Interviewer: The target is a Zooshikella protein containing a putative thioesterase domain: MKLAIAQELDAYLHSNIPLIAAMQIEVCYFDGKCLRLSAPLAVNVNDKHTAFGGSIATLATITGWAMATLLAKQASGPNQVVIAESKLRYLKPITDDFFAECLRPEDSDLDEFCHDLNVKSTAKLILPVQVKQDNKLTAEFTGTYVASVKTPPANGA

The starting design is a 64-residue minibinder: DDEEEFRLFNKAKRALRALKARGASEEEFLKAMKEFAEEAKKSGKIDLEEFKSALKSFYEYITR

The predicted pose of the binder on its target:
């Protein structure tokens, strides 16, 4: 079950977002609570031999986006998710392959998200994402994601 | 065990990507996939049919 979900997400990303392949991003872990995407240093280096800040931001953004998308699909089926805003703090240089982790939100936040999505056809979710190298925190990210149901409300909205 | 299943699957993905990079034959791919499926079976903690299906899907993607 969880491997199938992760592989479907990985295939979706690689099929629909060309940058995923260029950065060599992989969905490498999902246990129902923690979602982890990885990127290698080699294709994501800057001129200082560390990870490019843009790649770090992209990996974090996509990881939160992926979590929001999984949750929106579970709540109301076909959906669209976009990021509305984000904040990223770079804490340490990244000198090897790295990954981003996003945790499933608390039940109360998730219940509100699902309610709004089912009732209002749109919902907002704020997701922290941690970027790590060797299981050590290297950057902190927070994304505000907006999910919407692909089928508009009956009044043609 | 989710950690072990993903560890083995990620290892399999890297092996198949390496085979792709060196122009390996279909026979070499299928042999590698069979070996990883056997490793998954021996673990006793991995859903073998899900593992095999996911690995086949990945193989089809990287060789398309």
């Amino acid at each position: 079950m969880k491997l199938a979900i992760a592989q479907e997400l990985d295939a979706y990303l690689h099929s629909n977002i060309p940058l995923i392949a260029a950065m060599q991003i992989e969905v490498c872990y999902f246990d129902g609570k923690c979602l982890r995407l990885s990127a290698p240093l080699a294709v994501n280096v800057n001129d200082k031999h560390t990870a490019f800040g843009g790649s770090i931001a992209t990996l974090a953004t996509i990881t939160g986006w992926a979590m929001a998308t999984l949750l929106a699909k579970q709540a109301s089926g076909p959906n669209q998710v976009v990021i509305a805003e984000s904040k990223l703090r770079y804490l340490k240089p990244i000198t090897d392959d790295f990954f981003a982790e996003c945790l499933r939100p608390e039940d109360s936040d998730l219940d509100e998200f699902c309610h709004d999505l089912n009732v209002k056809s749109t919902a907002k979710l704020i997701l922290p994402v941690q970027v790590k190298q060797d299981n050590k925190l290297t950057a902190e990210f927070t994304g505000t994601y907006v999910a919407s149901v692909k089928t508009p409300p009956a009044n043609g909205a | 065990d989710d950690e072990e299943e993903f560890r083995l699957f990620n290892k399999a993905k890297r092996a198949l990507r390496a085979l792709k990079a060196r122009g390996a034959s279909e026979e070499e791919f299928l042999k590698a996939m069979k070996e990883f499926a056997e490793e998954a079976k021996k673990s006793g903690k991995i859903d073998l049919e899900e593992f095999k299906s996911a690995l086949k899907s990945f193989y089809e993607y990287i060789t398309r």

How does it sit?

Designer: Every complex here is a computed model, so the binding outcomes are predictions, not measurements. On binder helix 1, F6 lies among target L3, A6 and C28 to F30, F9 meets target L3 and Q7, and K13 and R17 face acidic target side chains. On helix 3, E50 hydrogen-bonds to the target's N-terminal backbone.

Interviewer: What does R to Y at position 17 do?

Designer: It is predicted to be harmless, but isn't kept. A salt bridge to target E26 becomes a glancing contact, suggesting that this bridge is dispensable here.

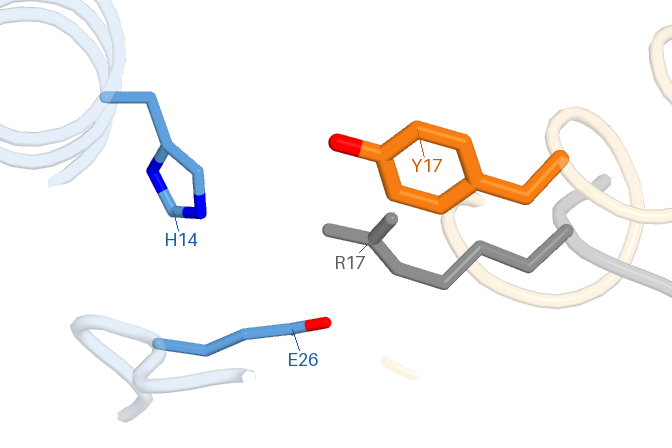
R to Y at position 17, old side chain gray and new orange, with target H14 and E26 in blue. Dashes in these pictures mark polar contacts in a single prediction; the text follows the consensus of the predictions, so the two can differ.

Interviewer: And N to T at position 10, with F to Y at 51?

Designer: That candidate is predicted to bind far worse. Threonine loses asparagine's hydrogen bond to the target C28 backbone, while either ring at 51 meets target L3. The lost bond may matter, though neither substitution is isolated.

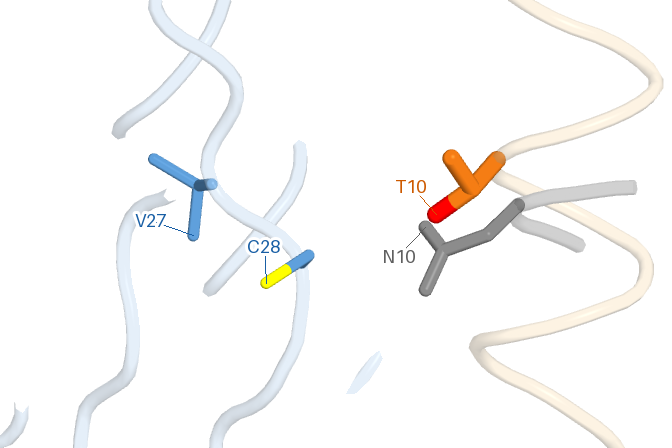
N to T at position 10, beside target V27 and C28.

Interviewer: E to R at position 3, with E to D at 5?

Designer: The pair is predicted to be very harmful. Arginine brings positive charge near target R36, probably causing repulsion, and the shorter aspartate no longer reaches target L3.

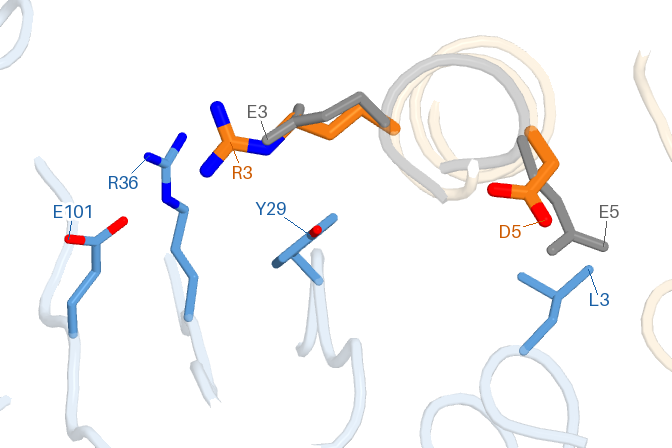
E to R at position 3 and E to D at 5, with target L3, Y29 and R36.

Interviewer: E to V at position 3, N to Q at 10 and R to K at 17?

Designer: Predicted binding is far worse. These helix 1 changes leave no reliable placement, so contacts can't explain why.

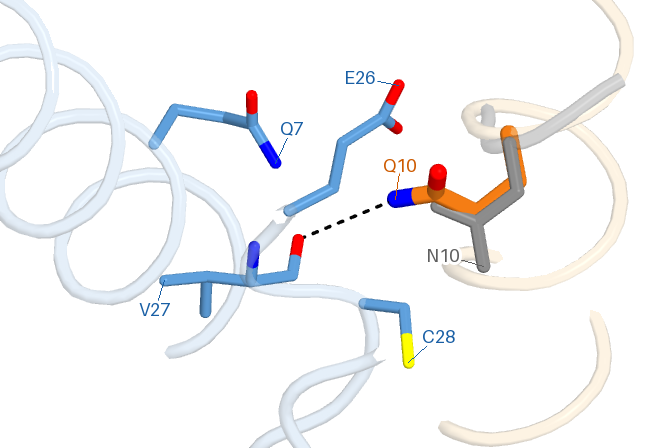
N to Q at position 10, with target Q7 and E26 to C28.

Interviewer: What about Y to H at position 61?

Designer: It is predicted to be helpful, giving a new running best. Near the end of helix 3, the smaller ring meets target A11 instead of H14. It may let the binder settle differently, since binder K13, R17 and F58 gain contacts with target V27, D10 and Q7, respectively.

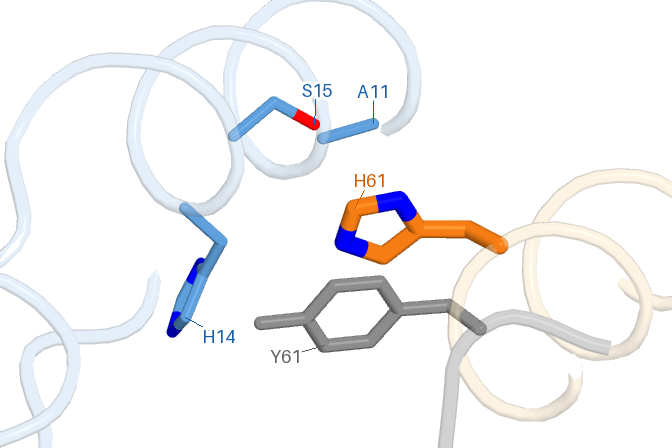
Y to H at position 61, near target A11, H14 and S15.

Interviewer: E to L at position 3, R to S at 17, E to I at 50 and S to L at 57?

Designer: Together they are predicted to be very harmful. Binder L57 gains contact with target Q7 and E8, but serine drops the salt bridges to target D10 and E26, and isoleucine loses the hydrogen bond to target M1. Those polar losses probably outweigh the packing.

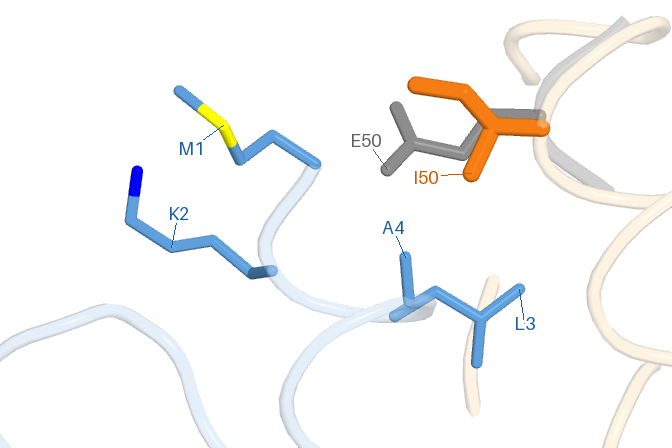
E to I at position 50, beside target M1 to A4.

Interviewer: F to W at position 58?

Designer: This candidate is predicted to bind worse. Phenylalanine rests against target Q7, whereas tryptophan only grazes it, and contacts with target V27, D10 and A11 are lost elsewhere. The ring may be too bulky.

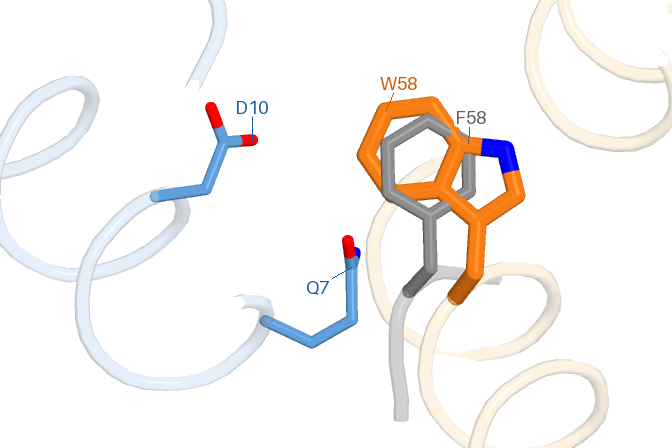
F to W at position 58, with target Q7 and D10.

Interviewer: F to H at position 9, A to K at 54 and R to F at 64?

Designer: They are predicted to be very harmful, and the pose becomes uncertain. Binder F9 and A54 otherwise cover target L3, which plausibly disfavors polar neighbors. Phenylalanine also can't reproduce the terminal arginine's hydrogen bonding.

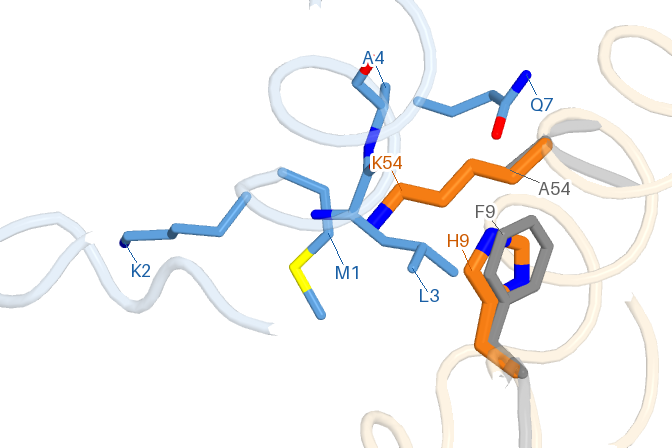
F to H at position 9 and A to K at 54, overlaid on the earlier pose near target L3 and Q7.

Interviewer: K to R at position 13, with F to L at 58?

Designer: The pair is predicted to bind better, and both carry forward. Arginine's broad charged tip keeps the links to target D10 and V27 and adds a hydrogen bond to target Q7, while binder R14 takes over its bridge to target E26. Leucine maintains contact with target Q7 using less bulk.

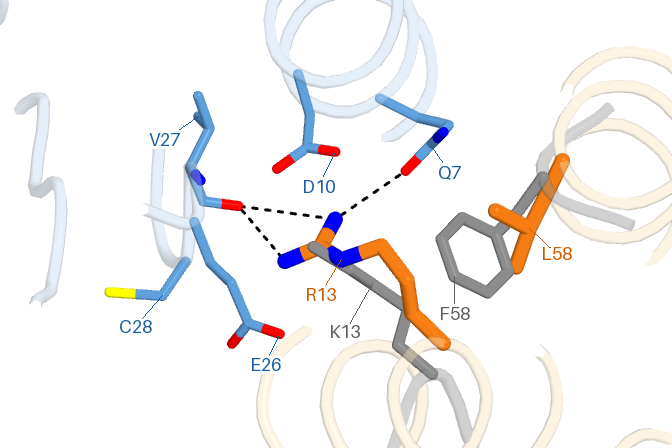
K to R at position 13 and F to L at 58, with target Q7, D10, E26 and V27.

Interviewer: E to T at position 3, E to D at 5 and F to Y at 51?

Designer: Predicted binding is worse. Tyrosine sits closer against target L3, but aspartate loses that residue and threonine only brushes target Y29, possibly loosening the start of helix 1.

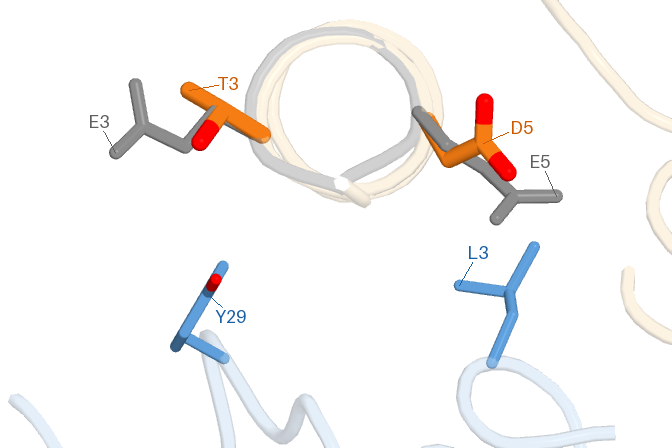
E to T at position 3 and E to D at 5, near target L3 and Y29.

Interviewer: F to H at position 9, R to Q at 13, R to K at 17 and A to G at 54?

Designer: That set is predicted to be very harmful. No dependable pose emerges, so I can only suspect poorer cover for target L3 and the missing charge at binder position 13.

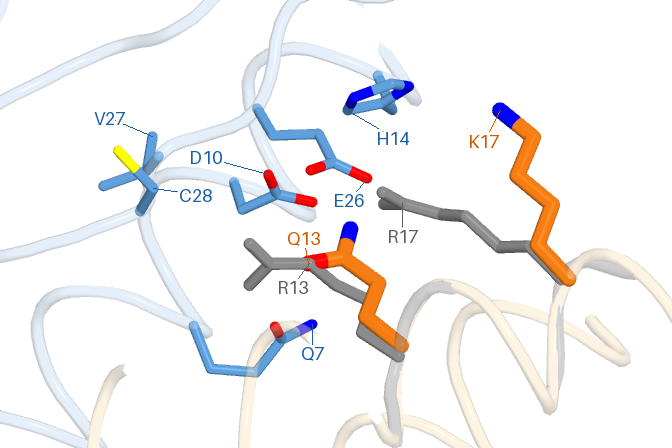
R to Q at position 13 and R to K at 17, overlaid on the earlier pose near target D10 and E26.

Interviewer: E to Q at position 3, F to Q at 9, R to Q at 14 and E to T at 50?

Designer: This candidate is predicted to bind far worse. Positions 9 and 50 let go of the target, and position 14 trades its salt bridge to target E26 for a hydrogen bond. The binder shifts pose, with its Q3 reaching target D96 and D134.

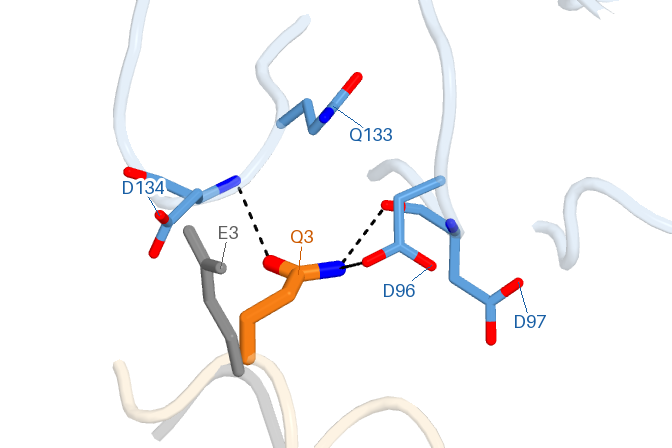
E to Q at position 3, with the old binder overlaid on the new pose near target D96 and D134.

Interviewer: D to Y at position 2, E to Q at 3, F to N at 6 and E to A at 50?

Designer: These are predicted to be very harmful. Tyrosine adds contacts, but asparagine gives up most of phenylalanine's hydrophobic packing, including target L3, A6 and F30. Binder positions 3 and 50 also disengage.

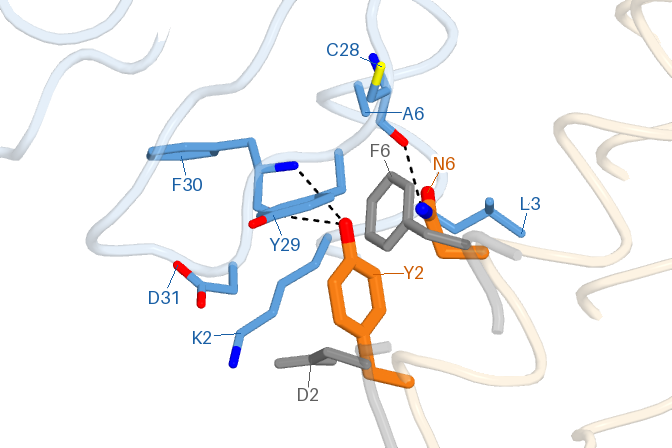
F to N at position 6 and D to Y at 2, with target L3, A6 and C28 to D31.

Interviewer: D to K at position 2, E to F at 50 and H to V at 61?

Designer: The combination is predicted to be harmful. Phenylalanine lies against the target's N-terminus but can't hydrogen-bond to it as glutamate does. Lysine and valine retain only faint contact with target Y29 and A11, respectively.

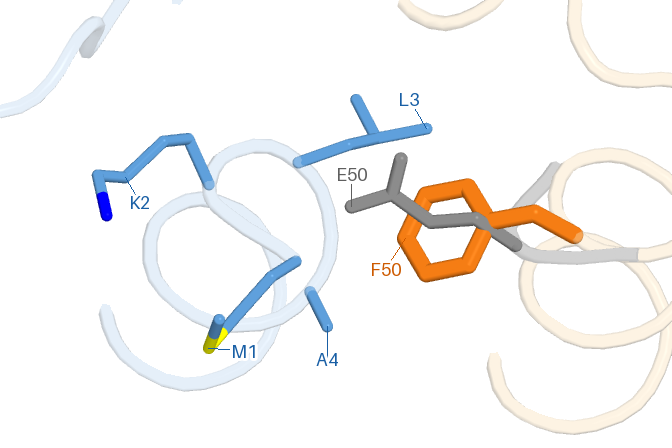
E to F at position 50, beside target M1 to A4.

Interviewer: E to D at position 50, S to L at 53 and S to V at 57?

Designer: They are predicted to be helpful, and all join the running best. Aspartate extends the backbone hydrogen bonding across target M1 to A4, plausibly capping the exposed amides where the target's helix begins. Replacing disengaged serines, leucine meets target M1 and A4, and valine meets target Q7 and E8. The credit can't be divided.

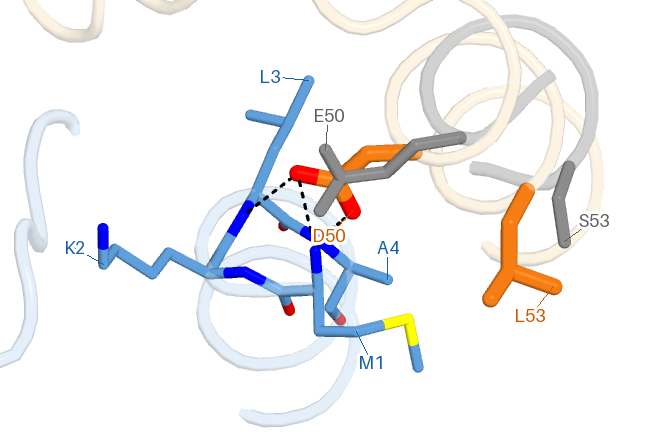
E to D at position 50 and S to L at 53, with target M1 to A4.

Interviewer: D to S at position 1, E to A at 5, F to Y at 36 and R to Q at 64?

Designer: This candidate is predicted to bind better and becomes the running best. Contacts don't explain it: the binder's termini and position 36 on helix 2 have no lasting target contact before or after, and alanine touches target L3 less than glutamate does.

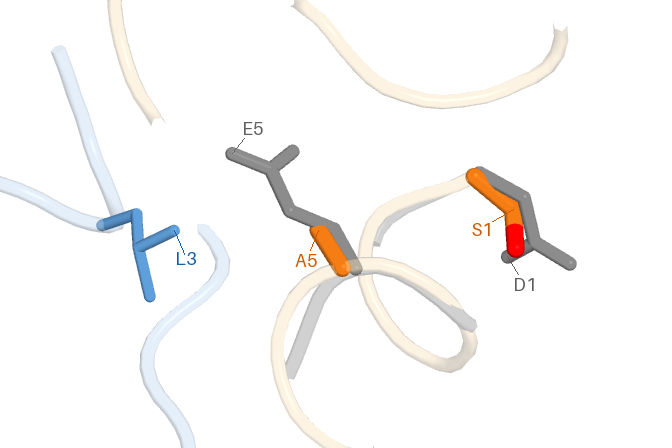
E to A at position 5 and D to S at 1, with target L3.

Interviewer: R to N at position 13, with A to M at 54?

Designer: Predicted binding is far worse. Methionine reaches beyond target L3 to A4 and Q7, but short, neutral asparagine loses arginine's salt bridges to target D10 and E26 and its hydrogen bonds, the likelier cause.

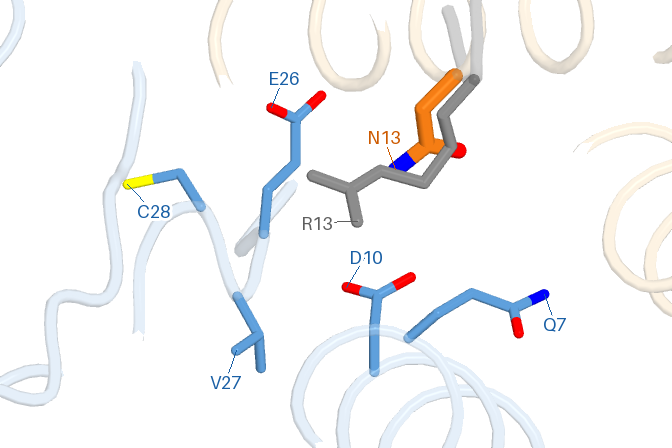
R to N at position 13, with target Q7, D10, E26 and V27.

Interviewer: H back to Y at position 61?

Designer: The reversal is predicted to be harmless, though histidine stays. Both rings meet target A11, H14 and S15, with only histidine hydrogen-bonding to the serine. Its earlier advantage apparently depends on the surrounding sequence.

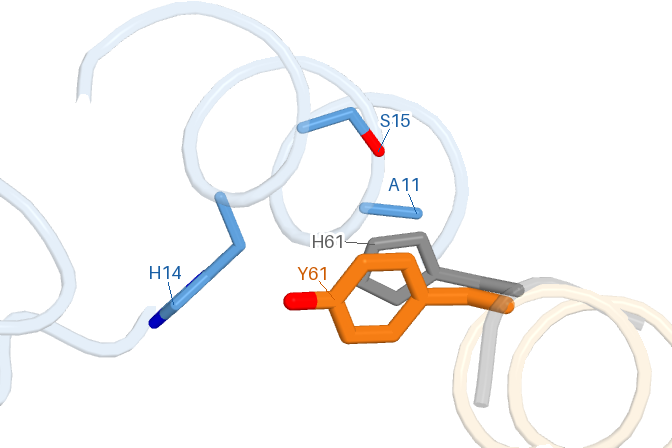
H to Y at position 61, near target A11, H14 and S15.

Interviewer: D to Y at position 2, with F to L at 6?

Designer: The pair is predicted to be very harmful. Tyrosine exchanges a salt bridge to target K2 for broader packing, leucine only skims the patch that phenylalanine fills, and binder N10 loses target C28. Hydrophobicity alone may not suffice at position 6, though tyrosine could share the blame.

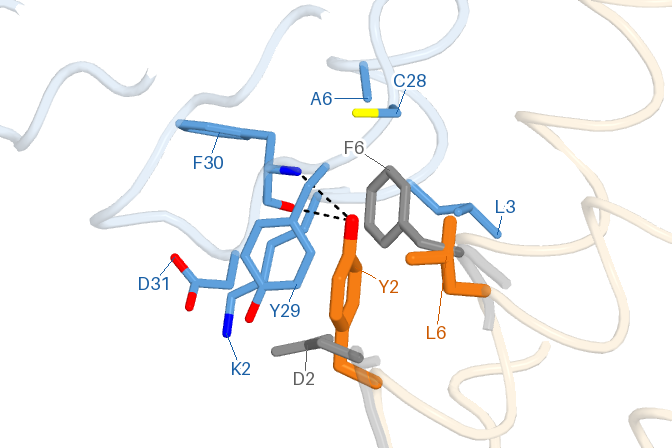
D to Y at position 2 and F to L at 6, with target K2, L3 and C28 to D31.

Interviewer: Which design comes out best overall?

Designer: The one combining S1, A5, R13, Y36, D50, L53, V57, L58, H61 and Q64, predicted to bind far better than the start: SDEEAFRLFNKARRALRALKARGASEEEFLKAMKEYAEEAKKSGKIDLEDFKLALKVLYEHITQ

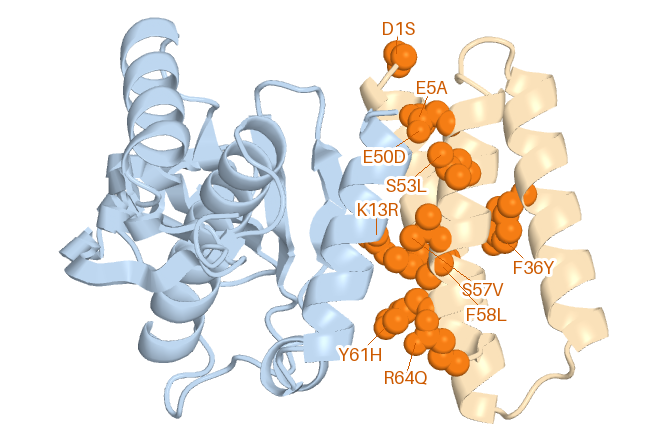
The final complex, target pale blue and binder pale orange, with side chains changed from the start as orange spheres.

Interviewer: So what does this target want from a binder?

Designer: The predictions favor hydrophobic cover around target L3 from binder F6, F9 and A54, with N10 bonding to the target C28 backbone. They favor arginines facing target D10 and E26, especially at position 13. On helix 3, they favor aspartate at 50 for the target's N-terminal backbone, aliphatic side chains at 53, 57 and 58, and histidine or tyrosine at 61.

They disfavor tryptophan at 58 and, judging only from grouped substitutions, positive charge near target R36, smaller or polar replacements at 6 and 9, and removing the charge at 13 or 50.